The target is a ZnF_CDGSH domain-containing protein from Taeniidae.

Target sequence: DECTTQCSPRPCEIIGLTIFSGVSAALGYSVYFTIKNRCFPHHINKLIKKDQEKVVDFIEIESIGRKGVYCRCWKSKKFPLCDGTHNAHNTETGDNVGPLIIEAKKNA

Starting antibody Fv, each chain numbered sequentially: VH: DVQLVESGGGLVQPGGSRKLSCAASGFTFSDYNMHWVRQAPEKGLEWVAYIRAKDNDDYYADTVKGRFTISRDNPKNTLFLQMTSLRSEDTAMYYCARENTDEENYYDFMDVWGAGTTVTVSS VL: DIQLTQSPASLAVSLGQRVTISCRASESVDFNGRVNLQWYQQKPGQPPKLLIYAGSILFSGVPARFSGSGSGTDFSLNIHPVEEDDIAMYFCQQNFTFPVTFGGGTKLEIK

Predicted complex (target, then binder):
Amino acid sequence: DECTTQCSPRPCEIIGLTIFSGVSAALGYSVYFTIKNRCFPHHINKLIKKDQEKVVDFIEIESIGRKGVYCRCWKSKKFPLCDGTHNAHNTETGDNVGPLIIEAKKNA
Amino acid sequence: DVQLVESGGGLVQPGGSRKLSCAASGFTFSDYNMHWVRQAPEKGLEWVAYIRAKDNDDYYADTVKGRFTISRDNPKNTLFLQMTSLRSEDTAMYYCARENTDEENYYDFMDVWGAGTTVTVSS
Amino acid sequence: DIQLTQSPASLAVSLGQRVTISCRASESVDFNGRVNLQWYQQKPGQPPKLLIYAGSILFSGVPARFSGSGSGTDFSLNIHPVEEDDIAMYFCQQNFTFPVTFGGGTKLEIK
């Protein structure tokens, strides 16, 4: 991919330089997002449902059972549920990610 | 060397009371959820009660709800089952079981069981 | 409450054969691929011993001739090849919801 190995605005700078006036604010905005997305790819979600504008999952409380275990690494193949991928993520990156565990309290 | 040892069983009259104990050793008892499971003579397994380690929240089978109370004494590494209003159908071998959780996917299972103690409710 | 129905109630097989024990749940114990079903072995005069958890994961120290499969409401324990040491009662158990429940058990005998 373009910009994936560099924080230099190589392919991105071409896009950003042609329509910059009032239209130039739109260009500056486009250049900014292109550079940010290409040179500083700090996406937390790299994999999950990237064809959607925003990833949102709905879970009915009653469907969880006694214990729900949910992904916080954004890499689970069973997303939004945990599948243990956070362990591989931590080994690869030196991170300390674990799941969200939800349990009902009987006398809440 | 993880071990659970039940005690306190015996013969009891209907309507009577009995307190079972389960002594734990070889592991950090206070970190583990615990269960009581019973088995009537020549019958299957019936779950009785559960206590959660982090908050002592407790759950019971409908057949014992209101009559049995699970509790624990973490300094003494001991689990208890207080039984009251005993009936003939409570006659069984009572097991305590440790609930463990796998570290990778956080599934729960009962990995260590005691040898059991027998409660006989008979007139 | 989730009821577990095991079949058969008993069976006798020759050494070396394959055994399949079925467990059917009245409601799903499988929440989007997270299976909340265990298999236990109970030999005469002994407490239960864990064989399989999460439907198919073999517990540490359990021989590889045991395996579990299934999803949703239908689960199986497989033993192949059957050995003399496998004479026991076998129970499935769900812990998806309270109350925790067990199947009625399957008695395995060797011919």
């Amino acid at each position: 991919d373009e910009c994936t190995t560099q924080c230099s605005p190589r392919p991105c700078e071409i896009i950003g330089l042609t329509i910059f006036s009032g239209v130039s604010a739109a260009l500056g905005y486009s250049v900014y997002f292109t550079i940010k997305n290409r040179c500083f790819p700090h996406h937390i979600n790299k994999l999950i449902k990237k064809d959607q504008e925003k990833v949102v999952d709905f879970i009915e409380i009653e469907s969880i059972g006694r214990k729900g275990v949910y992904c916080r690494c954004w890499k689970s193949k069973k997303f939004p549920l945990c599948d243990g991928t956070h362990n591989a993520h931590n080994t690869e990156t030196g991170d300390n990610v674990g799941p969200l565990i939800i349990e009902a309290k009987k006398n809440a | 060397d993880v071990q659970l040892v039940e005690s306190g069983g015996g013969l009891v009259q209907p309507g009577g009371s009995r307190k079972l104990s389960c002594a734990a050793s070889g592991f950090t008892f206070s970190d583990y959820n615990m269960h009581w499971v019973r088995q009537a003579p020549e019958k299957g397994l019936e779950w009785v009660a559960y206590i959660r380690a982090k908050d002592n929240d407790d759950y019971y089978a409908d057949t014992v709800k209101g009559r049995f109370t699970i509790s624990r004494d973490n300094p003494k590494n001991t689990l208890f089952l207080q039984m009251t209003s005993l009936r003939s159908e409570d006659t069984a071998m009572y097991y305590c079981a440790r609930e463990n959780t796998d570290e990778e996917n956080y599934y729960d299972f009962m990995d260590v069981w005691g040898a059991g103690t027998t409660v006989t409710v008979s007139s | 409450d989730i009821q577990l129905t095991q079949s058969p109630a008993s069976l006798a097989v020759s050494l070396g054969q394959r055994v399949t024990i079925s467990c059917r749940a009245s409601e799903s114990v499988d929440f989007n691929g997270r299976v909340n079903l265990q298999w236990y072995q109970q030999k005469p005069g002994q407490p239960p011993k864990l064989l399989i958890y999460a439907g198919s994961i073999l517990f540490s120290g359990v021989p590889a001739r045991f395996s579990g499969s299934g999803s949703g409401t239908d689960f199986s324990l497989n033993i192949h090849p059957v050995e003399e040491d496998d004479i026991a009662m076998y129970f499935c158990q769900q812990n998806f919801t309270f109350p925790v429940t067990f199947g009625g058990g399957t008695k395995l005998e060797i011919k």

All structures and binding effects described here are computed, not measured.

The first design combines heavy Y107R and light F98W. Heavy Tyr107 grazes target Lys78, and light Phe98 rests against target Arg66. The pair is predicted to be tolerated, with no gain, so the starting design remains the incumbent. The arginine finds no steady partner, while the tryptophan keeps the Arg66 contact, suggesting room for a larger ring.

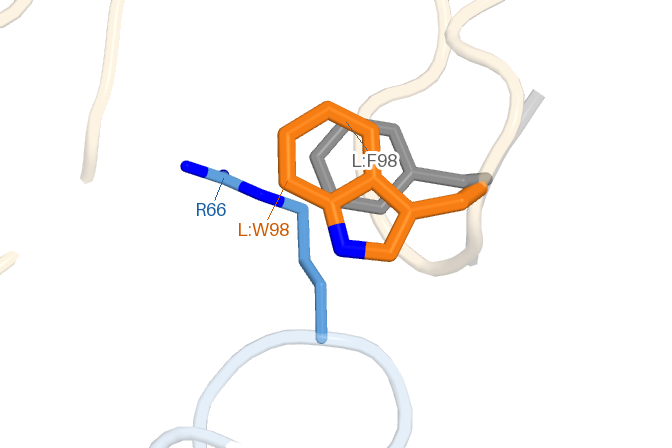
Light F98W beside target Arg66, with the old side chain gray, the new one orange and target residues blue. Each close-up shows one of several predicted models, with close polar atoms joined by dashes; some don't hold up in repeat predictions, and the text doesn't count them.

Heavy Y50L and D108T replace a tyrosine that brushes target Arg66 and an aspartate that forms salt bridges with Arg66 and Lys67. The modelled interface deteriorates. The leucine stays peripheral and the threonine only skims Lys67, so this basic patch probably misses its countercharge.

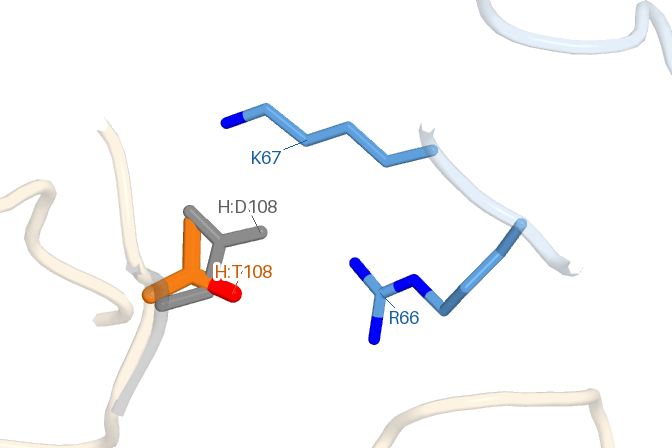
Heavy D108T with target Arg66 and Lys67.

Heavy A53S comes with light F31P, F96L and V100L. Heavy Ala53 has no stable contact. Light Phe31 lies against target Ser63 and Leu81, light Phe96 covers Ile64 and Gly65 and hydrogen-bonds backbone to backbone with Arg66, and light Val100 grazes Arg66. The design scores level with the incumbent, which stays. Most packing from the rings disappears, but the backbone bond survives and heavy Asp108 settles against target Lys67, perhaps compensating.

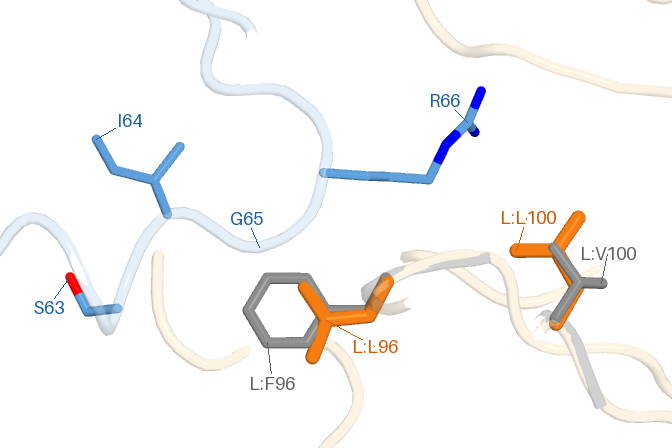
Light F96L and V100L with target Ser63 through Arg66.

Heavy K54R and E104D alter a lysine paired with target Glu103 and a glutamate at the fringe of Gly84, His86 and Asn87. The modelled interface improves, and this becomes the incumbent. The arginine keeps the salt bridge, and the shorter aspartate hydrogen-bonds to Asn87. Either the broader guanidinium group or the new bond could be responsible.

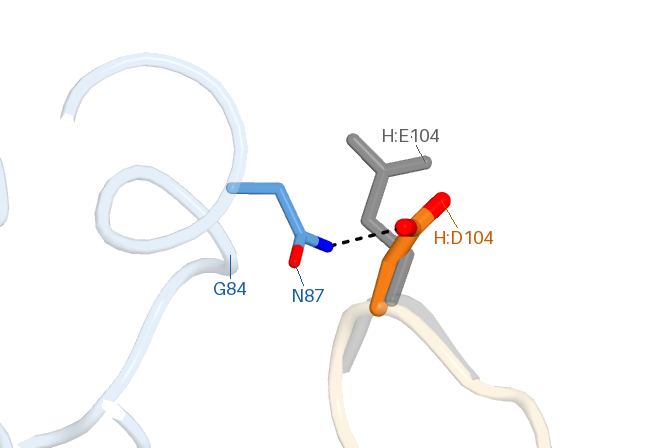
Heavy E104D near target Gly84 and Asn87.

Next are heavy Y50E and Y59P. Heavy Tyr50 is marginal to target Arg66, whereas heavy Tyr59 leans on Lys106 and hydrogen-bonds to the backbone of Ala104 and Lys106. The result scores below the incumbent. The glutamate forms no salt bridge and the proline loses contact, likely leaving the target's C-terminal tail less supported.

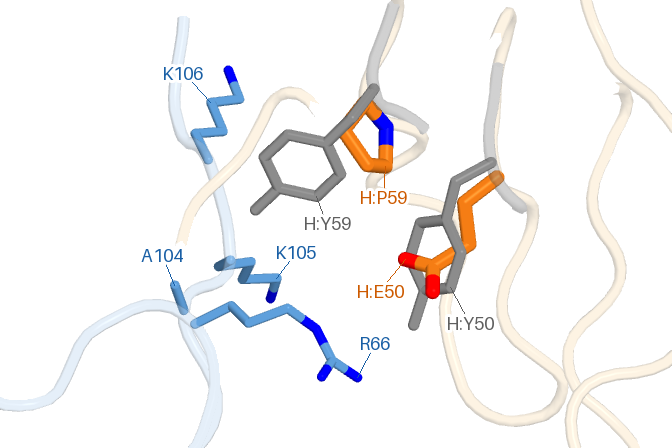
Heavy Y59P and Y50E with target Arg66, Ala104, Lys105 and Lys106.

Heavy D55F and D104L remove acids that engage target Lys105 and Asn87, respectively, while light F31Y and F96P change the rings over Ser63, Leu81, Ile64 and Gly65. Together they are predicted to be severely damaging. Light Tyr31 takes over Ile64 and Gly65, and light Pro96 keeps only the backbone bond. Heavy Leu104 makes little contact, and heavy Phe55 moves against target Glu103, which loses its salt bridge to heavy Arg54. Disrupted charge pairing is a plausible cause.

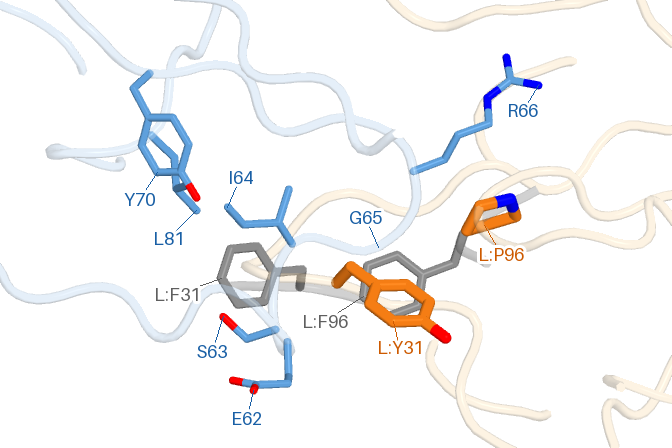
Light F31Y and F96P with target Glu62 through Arg66, Tyr70 and Leu81.

Another design joins heavy R52G, D55E and D57Q with light F96Y. Heavy Arg52 binds target Glu103 and the Ala104 backbone, heavy Asp55 pairs with Lys105, heavy Asp57 holds Lys105 and Lys106, and light Phe96 covers Ile64 and Gly65. The modelled interface deteriorates sharply. The tyrosine adds a hydrogen bond to the Ser63 backbone, but the edited heavy positions all but release the tail, which probably outweighs it.

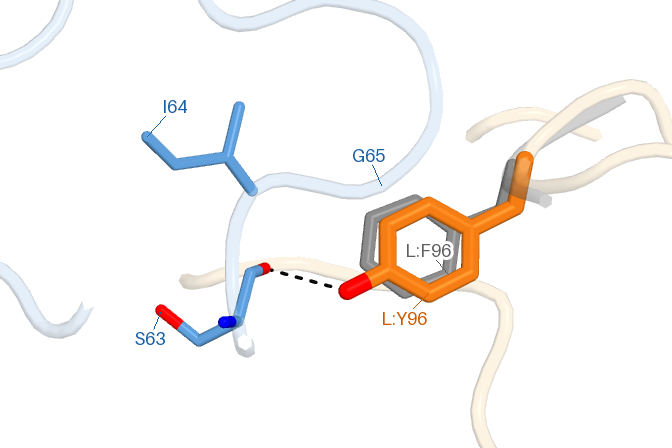
Light F96Y with target Ser63, Ile64 and Gly65.

The heavy edits R52N, R54K, D104I and Y106F affect the arginines on target Glu103, the aspartate on Asn87, and a tyrosine that sits on Val69, Pro99 and Ile101 and bonds to Lys67 through its backbone. This set scores below the incumbent. The phenylalanine and lysine preserve their predecessors' contacts, and the isoleucine reaches Asn87 through its backbone. Heavy Asn52 detaches, making the loss of that arginine the likeliest explanation.

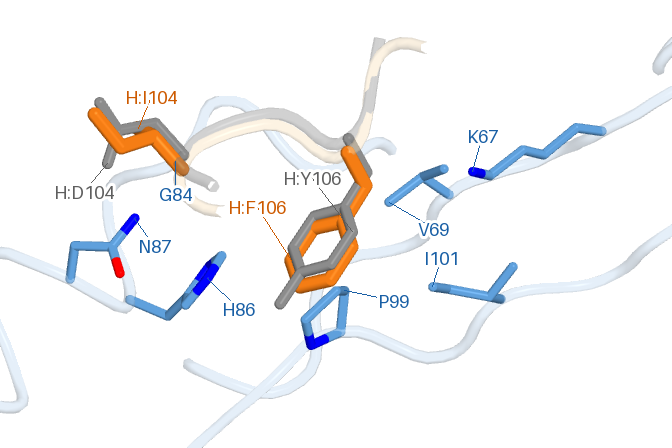
Heavy Y106F and D104I with target Lys67, Val69, Gly84, His86, Asn87, Pro99 and Ile101.

Heavy Y59F removes the hydroxyl from the tyrosine bonded to the target's tail backbone, and light F31P replaces the ring on target Ser63 and Leu81. The combination is predicted to be advantageous and becomes the incumbent. Heavy Phe59 lies along Lys105 and Lys106, heavy Asp57 gains a salt bridge to Lys105, and light Pro31 touches Ser63. Packing against the lysines' carbon chains may matter more than the lost hydrogen bonds, though neither edit is tested alone.

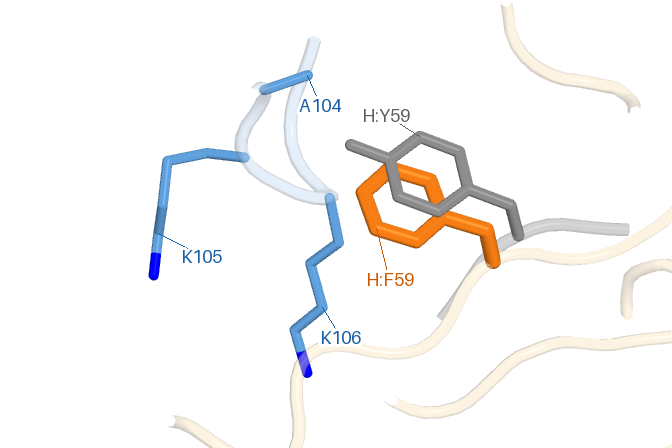
Heavy Y59F with target Ala104, Lys105 and Lys106.

Heavy F59S and light F98L exchange the rings on target Lys105 and Lys106 and on Arg66 for smaller groups. The modelled interface deteriorates. The leucine still meets Arg66, but the serine loses the tail and heavy Asp57 loses its salt bridge. As with proline earlier, heavy position 59 seems to miss its ring.

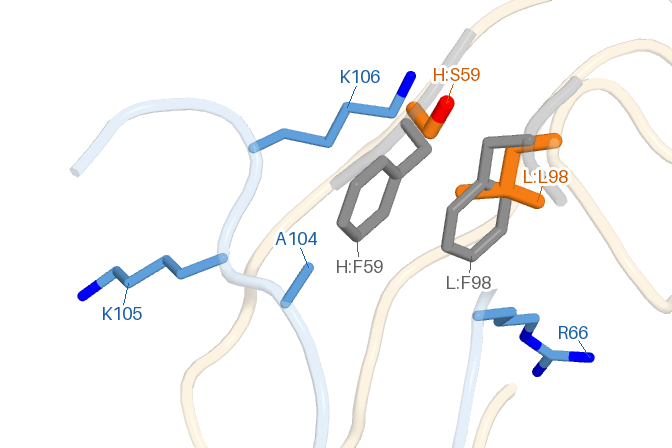
Heavy F59S and light F98L with target Arg66, Ala104, Lys105 and Lys106.

Heavy R54G removes an arginine paired with target Glu103, and light N95V changes an asparagine at the edge of Arg66. The incumbent scores above this design. The valine remains marginal, while the glycine contacts nothing and heavy Asp57 again loses its charge pairing with target Lys105. A loosened hold on the tail is the probable cost.

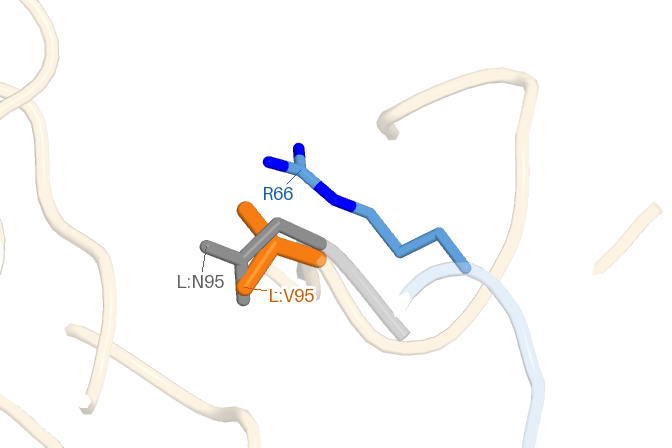
Light N95V beside target Arg66.

Heavy A53S and D102T accompany light F96Y and V100L. Of the old residues, only light Phe96 has steady contacts, spanning target Ser63 through Arg66. The modelled interface improves, giving a new incumbent. Light Tyr96 hydrogen-bonds to the backbone of Glu62 and Ser63, and the backbone of light Asn95 bonds to Arg66, although heavy Asp104 loses its bond to Asn87. The leucine only brushes Arg66, and the serine and threonine stay clear. The tyrosine's hydroxyl plausibly helps now that the tail contacts are intact, but it is not isolated.

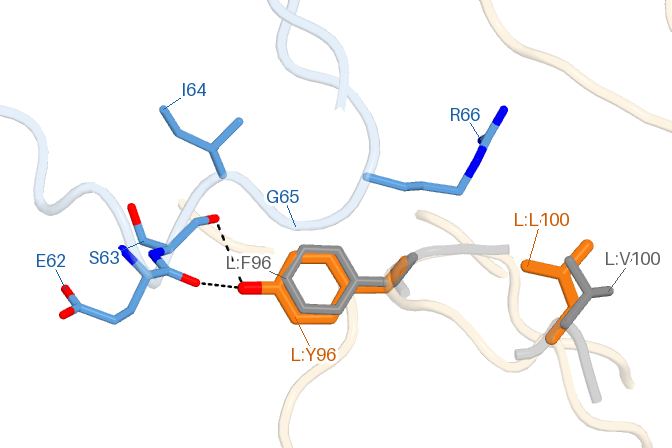
Light F96Y and V100L with target Glu62 through Arg66.

Heavy R54K restores the original lysine opposite target Glu103, and light N36M changes a residue with no regular partner. The pair is predicted to be damaging. The salt bridge persists and the methionine grazes target Lys67. Light Asn95 loses its bond to Arg66, but hydrogen bonds form elsewhere, so the contacts give no clear explanation.

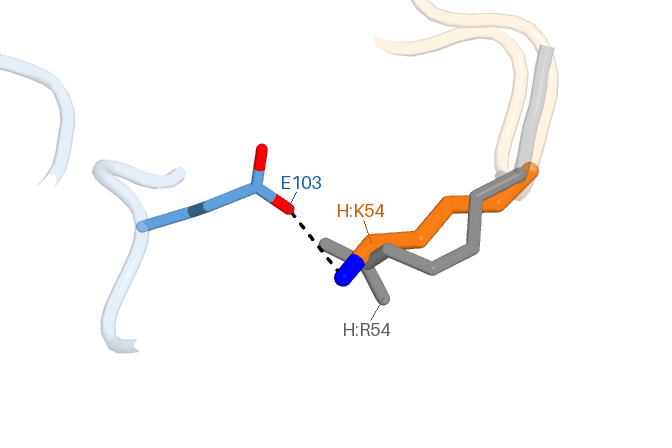
Heavy R54K opposite target Glu103.

Heavy D104S alters an aspartate now only loosely near target Gly84 and Asn87. Light R34K alters an arginine that rests on target Val69, close to the like charge of Lys67. This design scores below the incumbent. The serine makes a backbone bond with Gly84, but the lysine hardly reaches Val69, and heavy Tyr106 loses its bond to Lys67. The arginine's packing may be worth its repulsion.

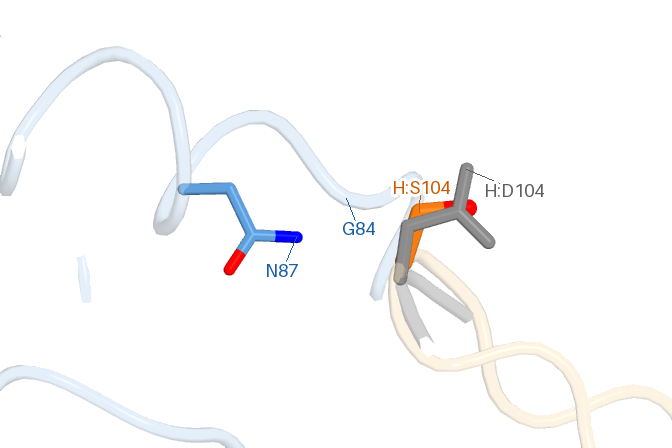
Heavy D104S near target Gly84 and Asn87.

With heavy R54V and light P31S, the residues replaced are partners of target Glu103 and Ser63, respectively. The modelled interface deteriorates. The serine hydrogen-bonds to the backbone of Ser63 and Ile64, yet this apparently cannot offset a valine that leaves Glu103 untouched.

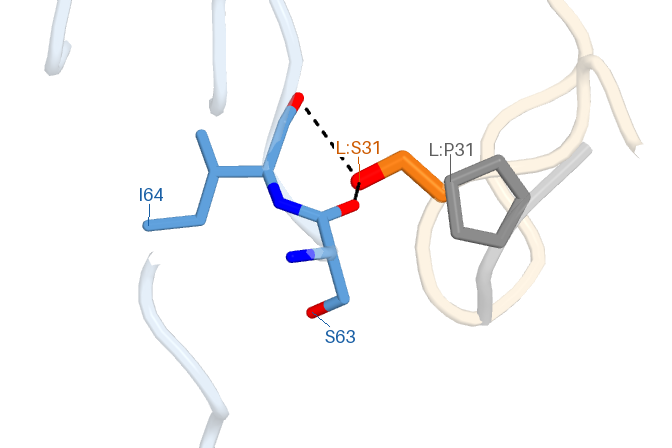
Light P31S with target Ser63 and Ile64.

Heavy R54N and D108E change the arginine on target Glu103 and the aspartate on Arg66 and Lys67. The design scores far below the incumbent. The asparagine makes no lasting contact. The longer glutamate keeps its salt bridges but approaches Glu103, which thus loses a positive partner and gains a negative neighbour, a likely reason for the size of the drop.

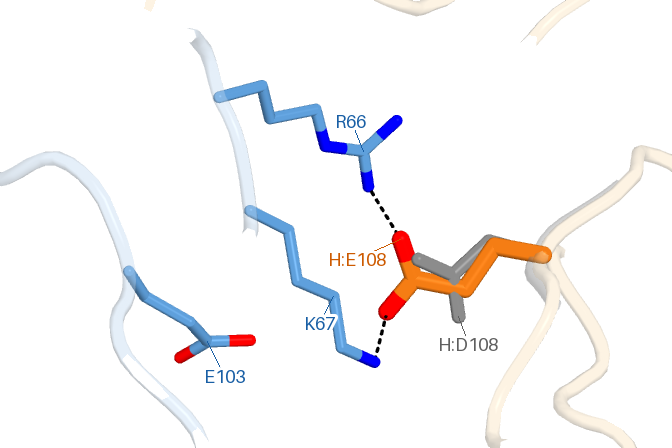
Heavy D108E with target Arg66, Lys67 and Glu103.

The best design overall carries heavy A53S, K54R, Y59F, D102T and E104D with light F31P, F96Y and V100L. It scores far above the start, with a confidently predicted interface.

Final sequence: VH: DVQLVESGGGLVQPGGSRKLSCAASGFTFSDYNMHWVRQAPEKGLEWVAYIRSRDNDDFYADTVKGRFTISRDNPKNTLFLQMTSLRSEDTAMYYCARENTTEDNYYDFMDVWGAGTTVTVSS VL: DIQLTQSPASLAVSLGQRVTISCRASESVDPNGRVNLQWYQQKPGQPPKLLIYAGSILFSGVPARFSGSGSGTDFSLNIHPVEEDDIAMYFCQQNYTFPLTFGGGTKLEIK

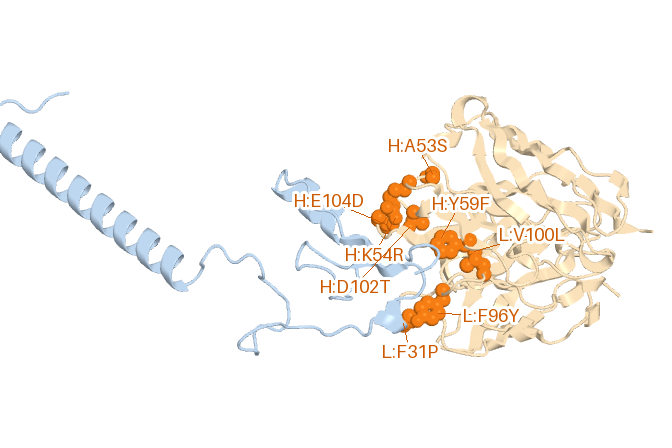
The final complex, with the target pale blue, the binder pale orange and side chains that differ from the start as orange spheres.

The predictions favor matched charges, with the caveat that every design changes several residues. Target Glu103 wants arginines at heavy 52 and 54. Target Lys105 and Lys106 suit aspartates at heavy 55, 57 and 58 and a ring at heavy 59, while target Arg66 and Lys67 pair with heavy Glu99 and the short Asp108. An aromatic at heavy 106 covers target Val69, Pro99 and Ile101, with light Arg34 alongside. Light Tyr96 bonds to the target backbone around Ser63, and light 31 and 98 appear more permissive. The changes to avoid are removing those charges, shrinking heavy 59, and bringing an acid close to target Glu103.